Side-chain replacements in a minibinder against a DUF6894 domain-containing protein

The target was a DUF6894 domain-containing protein from Sphingomonadales.

Target sequence: MTRYYFHLYNDEITHDEEGMELADLDAAREWGRREVQYQAAESVKAHGHLILSHRLVICDAGGEVATITFGDVVRVG

Starting binder sequence: GSIFDEAFEEMEKLPKLKEVAKELKKKAKEEGLKDIEDIKGLSEEEQIKKLLEHGEEKLERVKDFLSDKAKKTFNTFMENMFFYLRKKLHRLNQ

Co-folded model of the target and the binder:
């Protein structure tokens, strides 16, 4: 178990000061991807737009370990 | 002490969301969003689940009554509030 911090970068920057205990980095990436999927879906549903460069940054005690952009979870066909 | 109150208090701590959080809380009370108020007797997990399921629809009903400045940050508020709620739900289920 390691504590990971999930920072949301949209039009504002929102830092996660509490963090969450997760098994490993793969678990943190999986949780983060699901969160970005929820955020992207809510943005389209609520407002009819999606900013693909908005992102969720995952950190541990040593710093940044992953980044998931809103564009990473969508495909436009 | 409800999860609704806690979530708004957390949003008020964020400098760029403080105004929209205060206006939304006031407008939600003035418009009598009883479904949100009725969750106060539920467990924390149940309150979070109801807010995640119904909260967007209820708060969007009052969006048009916000000041122009608050409307600009409403989307960011909703993203951050639901982000907070999903993290809290995860921690409760561990």
């Amino acid at each position: 178990m390691t504590r990971y911090y999930f920072h949301l970068y949209n039009d504002e920057i929102t830092h996660d000061e509490e963090g969450m205990e997760l098994a490993d980095l793969d678990a943190a990436r999986e949780w983060g991807r699901r969160e970005v999927q929820y955020q992207a879906a809510e943005s389209v549903k609520a407002h009819g737009h999606l900013i693909l460069s908005h992102r969720l940054v995952i950190c541990d005690a040593g710093g940044e370990v992953a980044t998931i952009t809103f564009g990473d979870v969508v495909r436009v066909g | 002490g409800s999860i609704f109150d806690e979530a708004f208090e957390e949003m008020e701590k964020l400098p760029k969301l403080k105004e929209v959080a205060k206006e939304l809380k006031k407008k939600a009370k003035e418009e009598g969003l009883k479904d949100i108020e009725d969750i106060k007797g539920l467990s924390e997990e149940e309150q979070i689940k109801k807010l995640l399921e119904h909260g967007e629809e209820k708060l969007e009903r009052v969006k048009d009554f916000l000041s122009d400045k608050a409307k600009k940050t409403f989307n960011t508020f909703m993203e951050n509030m639901f982000f907070y709620l999903r993290k809290k739900l995860h921690r409760l289920n561990q």

All structures and effects on binding described here were computed, not measured, and reflect a prediction model's assessment of the interface.

The first candidate combined T73R and N80H. Binder Thr73 had no steady target contact, while Asn80 hydrogen-bonded to target Thr14. The pair ranked about level with the starting design, which remained the incumbent. Arg73 formed a salt bridge with target Glu12, and His80 kept the Thr14 bond while reaching Leu8, Asn10 and Glu12, but these added contacts brought no net gain.

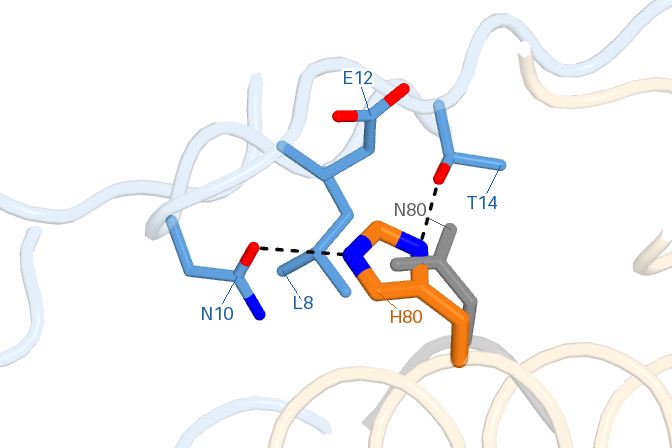
N80H beside target Leu8, Asn10, Glu12 and Thr14, with the old side chain gray, the new one orange and target residues blue. Only one of the repeated predictions is pictured each time, with dashes for its possible hydrogen bonds; the text counts only contacts that most of the models share.

L14D and K87A came next. The binder's loop residue Leu14 had rested on target Thr14, and Lys87, in its fourth helix, had lain against target Met20 and Trp31 while pairing with Asp16. This candidate was predicted to bind far worse and could not be placed reliably. Alanine can supply neither lysine's reach nor its charge, although a new aspartate near an acidic surface may also have hurt.

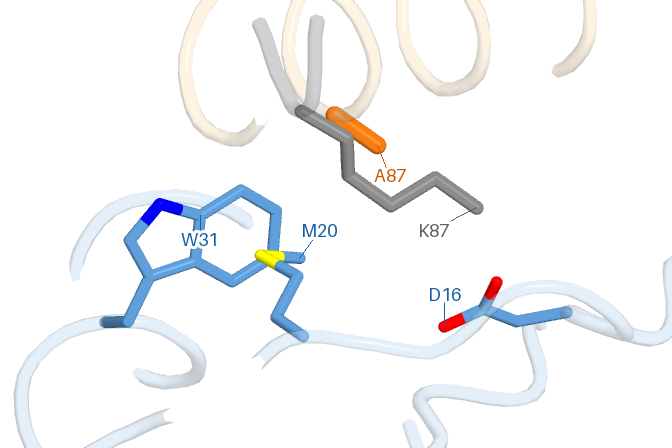
K87A with target Asp16, Met20 and Trp31.

K87R altered the same lysine alone. It outperformed the starting design in silico and became the incumbent. Arg87 kept the same partners, and binder Glu56 gained a salt bridge to target Lys45. Arginine's broad, flat charged group may be better at bridging an aspartate while lying against methionine and tryptophan.

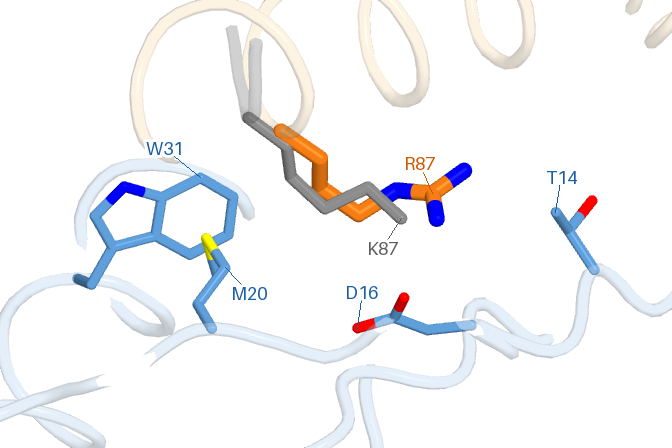
K87R with target Thr14, Asp16, Met20 and Trp31.

P15S was paired with F83I. Binder Pro15 only grazed target Glu12, whereas Phe83, in the fourth helix, sat among target Phe6, Leu8, Thr14, Trp31, Glu35 and Leu56. The candidate ranked far lower, with no dependable binding arrangement. The shorter, branched isoleucine probably filled this largely hydrophobic pocket poorly, though the loop change was not tested separately.

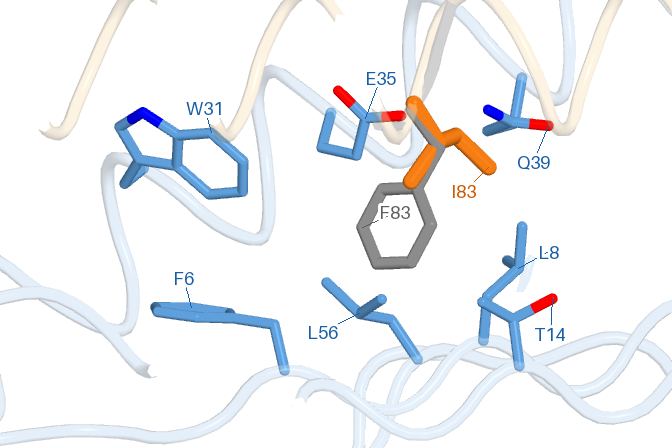
F83I, laid onto the earlier design's pose, among target Phe6, Leu8, Thr14, Trp31, Glu35, Gln39 and Leu56.

N75H replaced a fourth-helix asparagine that lay against target Ala46 and His47. Predicted binding was essentially unchanged, and the incumbent stayed. His75 touched the same residues, suggesting that another polar, largely neutral side chain could serve here.

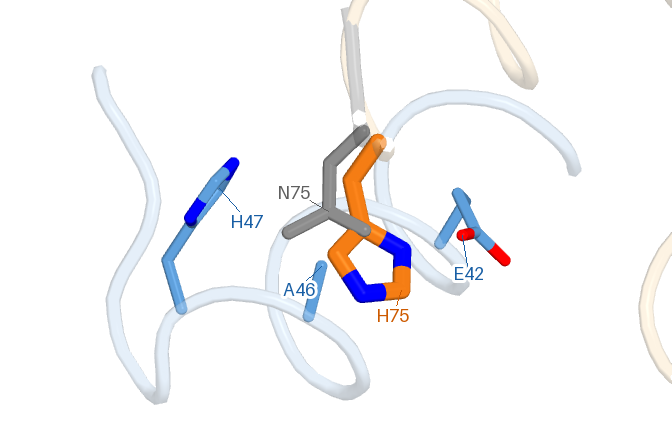
N75H near target Glu42, Ala46 and His47.

K16S shortened a binder loop lysine that packed on target Glu12 and hydrogen-bonded to it and to the backbone of Asp11. The candidate performed much like the incumbent in silico and was not kept. Ser16 retained a hydrogen bond to Glu12, so a long, positive side chain seemed dispensable.

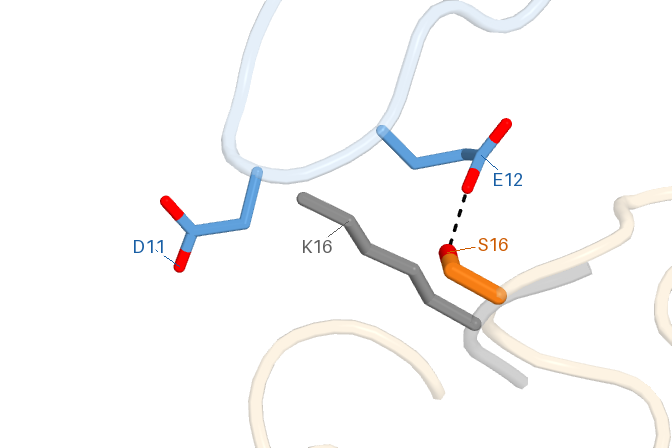
K16S with target Asp11 and Glu12.

K16R changed that lysine again, together with R91F, where the fourth-helix arginine had formed a salt bridge with target Glu18. The result was expected to be a weaker binder. Arg16 preserved the lysine's contacts, but Phe91 only brushed target Arg3, Glu18 and Gly19. The lost charge pair was the likelier cause, although neither replacement was isolated.

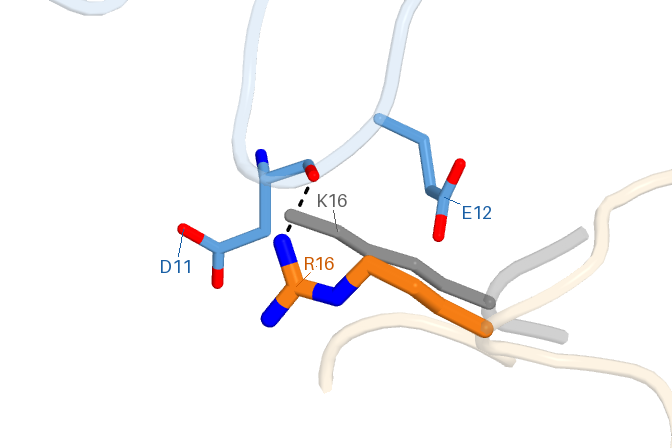
K16R with target Asp11 and Glu12.

Q94R replaced the binder's last residue, which lay against target Glu21 and hydrogen-bonded to its backbone. It underperformed the incumbent in silico. Arg94 found no lasting partner despite the nearby glutamate, suggesting that the amide's fit to the backbone mattered more than an opposite charge.

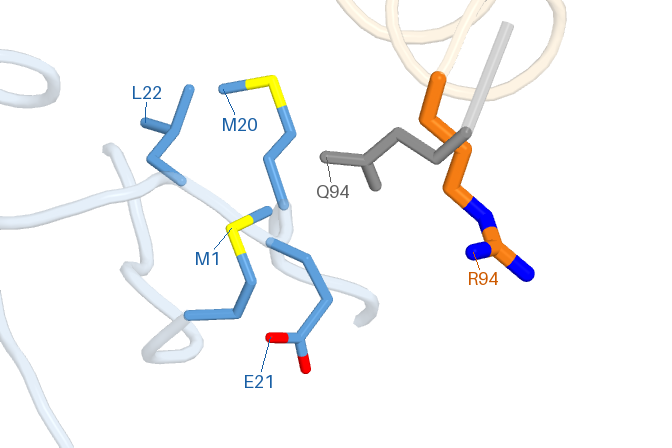
Q94R near target Met1, Met20, Glu21 and Leu22.

R87T revisited the binder arginine that spanned target Asp16, Met20 and Trp31. By the model, this candidate was less likely to bind. Thr87 still touched Met20 and Trp31 but lost Asp16, and a new bridge from binder Arg91 to that aspartate did not make up the difference. Position 87 apparently needed length and positive charge.

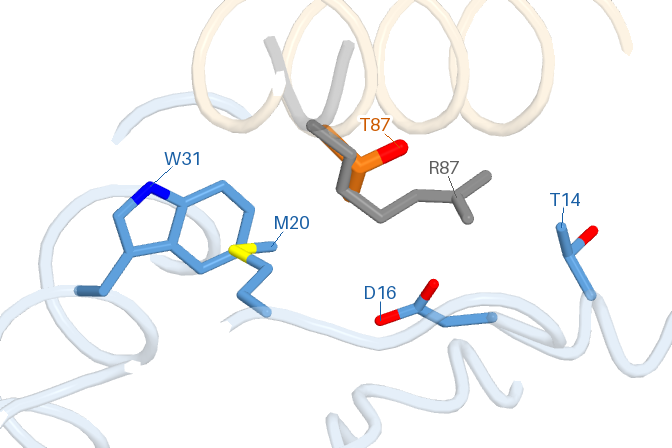
R87T with target Thr14, Asp16, Met20 and Trp31.

L14K and K16Y changed the binder loop, where Leu14 now touched target Glu12 and Lys16 held Asp11 and Glu12. The pair ranked higher and was carried forward. Lys14 scarcely reached target Thr14, while Tyr16 packed on Glu12 without the lysine's hydrogen bonds. Elsewhere, binder Glu79 bonded to target His47 and binder His90 met target Leu22. The aromatic ring or a slight reseating of the helix may have helped, but credit could not be divided between the replacements.

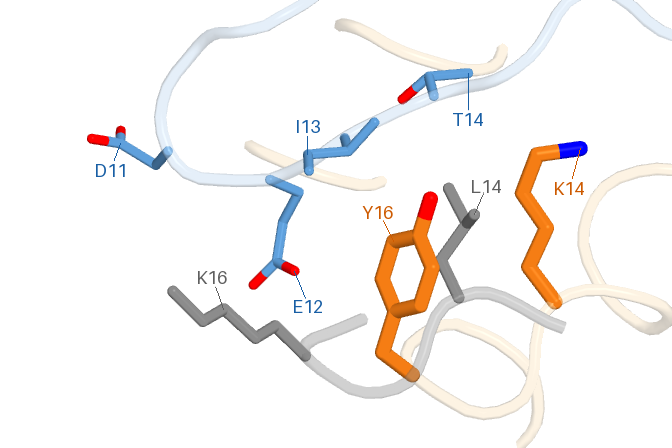
K16Y and L14K with target Asp11, Glu12, Ile13 and Thr14.

G1M accompanied R91E. Binder Gly1 had no regular partner, while Arg91 lay on target Met20 and paired with Glu18. Predicted binding was far worse, and the model found no convincing pose. Glutamate would turn attraction to Glu18 into repulsion, a plausible cause that agreed with the R91F candidate, though both carried a second replacement.

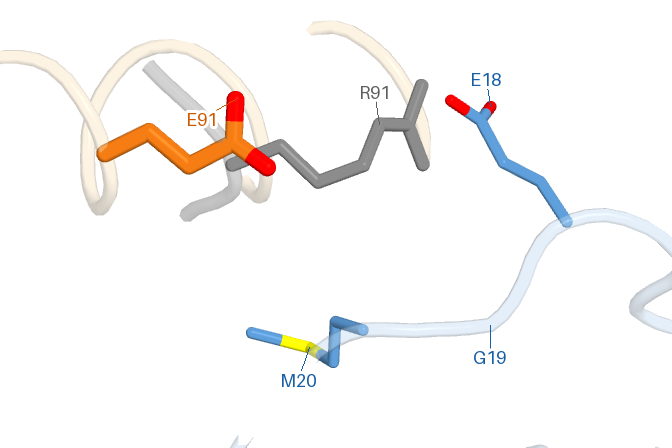
R91E with target Glu18, Gly19 and Met20.

E79P and L89I both fell in the binder's fourth helix, where Glu79 hydrogen-bonded to target His47 and Leu89 made no sustained target contact. Expected to be a stronger binder, this candidate became the incumbent. Pro79 made a backbone hydrogen bond to target Gln39 and packed on Glu42, which binder Phe82 now also touched; Ile89 stayed clear of the target. Proline usually disturbs helices, but removing a negative charge near Glu42 may have outweighed that cost. A contribution from L89I could not be excluded.

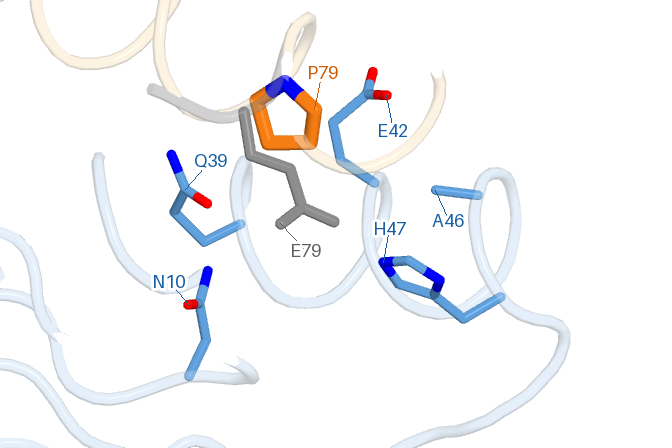
E79P with target Asn10, Gln39, Glu42, Ala46 and His47.

E56P replaced a glutamate in the binder's third helix that paired with target Lys45 but also lay close to Glu42. The ranking hardly moved, and the replacement was dropped. Pro56 had no steady contact, so the loss of an attraction and of a repulsion may have cancelled out.

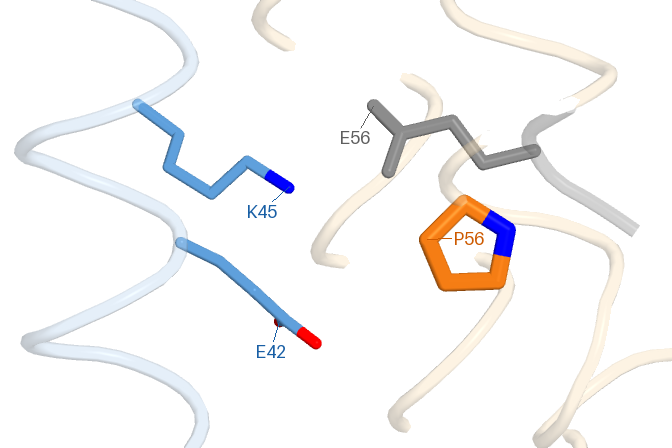
E56P near target Glu42 and Lys45.

N75E returned to binder Asn75, which by then packed on target Ala46 and hydrogen-bonded to its backbone. This version ranked lower. Glu75 made only glancing contact with Ala46 and His47, probably because a carboxylate, unlike an amide, cannot donate a hydrogen bond to a backbone carbonyl.

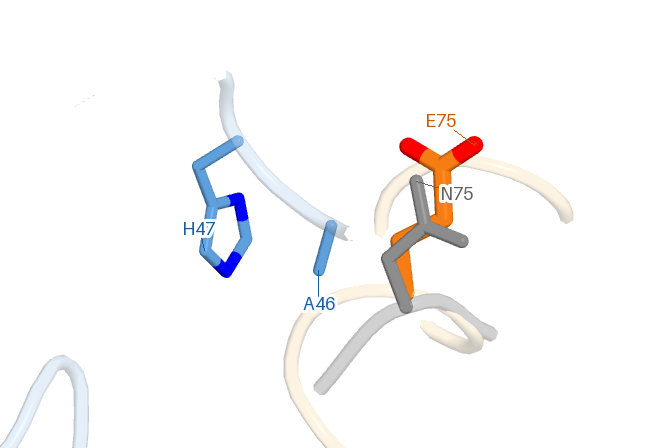
N75E with target Ala46 and His47.

I36P altered a binder loop residue with no steady hold on the target. It was predicted to bind better and was adopted. Pro36 also stayed off the target, but binder Glu45 gained a salt bridge to target Arg34, and binder Pro79 settled on target Ala46. Any benefit was presumably indirect, perhaps through a stiffer loop positioning the helices.

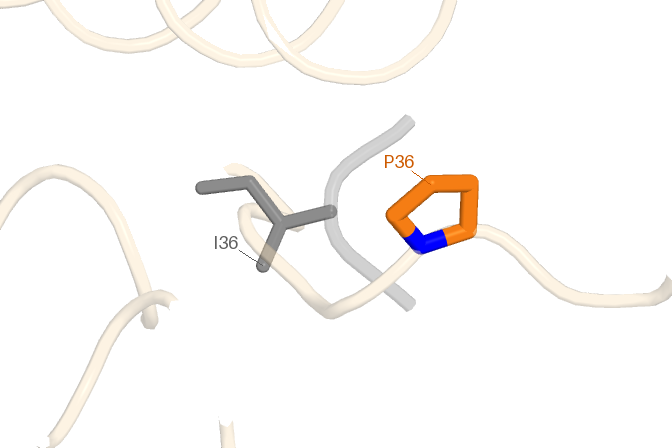
I36P, with the old binder laid onto the new pose and no target residue close enough to be drawn.

N75V again replaced binder Asn75, which was bonded to the backbone of target Ala46 and, through its own backbone, to His47. In silico, the candidate underperformed the incumbent. Val75 packed on both residues and kept the His47 bond, but the Ala46 bond vanished, as did binder Pro79's contact there. Like glutamate, and unlike the tolerated histidine, valine has no side-chain donor, which may explain the pattern.

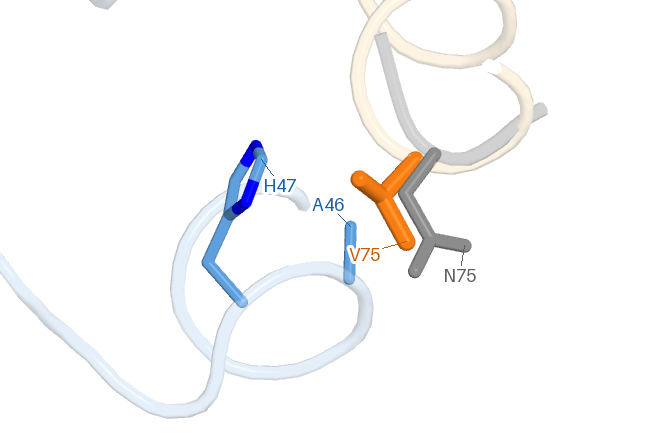
N75V with target Ala46 and His47.

The best design overall carried L14K, K16Y, I36P, E79P, K87R and L89I. It ranked far higher than the start, and its interface was predicted with confidence.

Final binder sequence: GSIFDEAFEEMEKKPYLKEVAKELKKKAKEEGLKDPEDIKGLSEEEQIKKLLEHGEEKLERVKDFLSDKAKKTFNTFMPNMFFYLRRKIHRLNQ

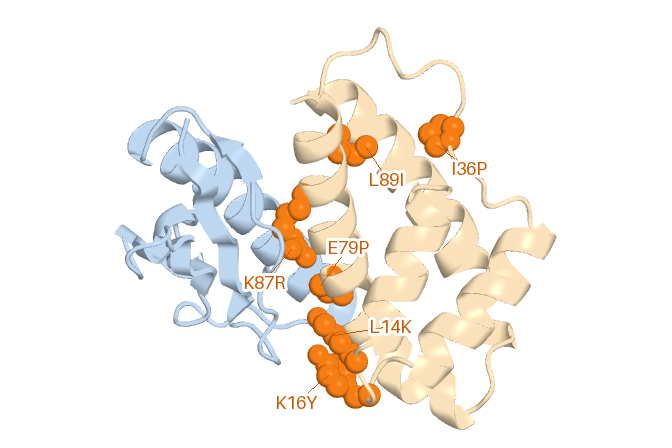
The final complex, with the target pale blue, the binder pale orange and side chains that differ from the start as orange spheres.

The predictions favored an interface carried by the binder's fourth helix, with a hydrophobic centre flanked by positive charges. Phe83 filled the pocket around target Phe6, Leu8 and Leu56, while binder Arg86 paired with target Glu35 and Glu42, Arg87 with Asp16, and Arg91 with Glu18. Binder Asn80 and His90, which met target Thr14 and Met20 respectively, added support. At the ends, the model preferred a neutral hydrogen-bond donor at position 75 and glutamine at 94, both facing target backbone. Tyr16 and Pro79 were favored only as members of pairs, and Pro36 without touching the target. The predictions argued against shortening residue 87, placing glutamate or valine at 75, or putting arginine at 94 and, less directly, against losing the aromatic ring at 83 or the positive charge at 91.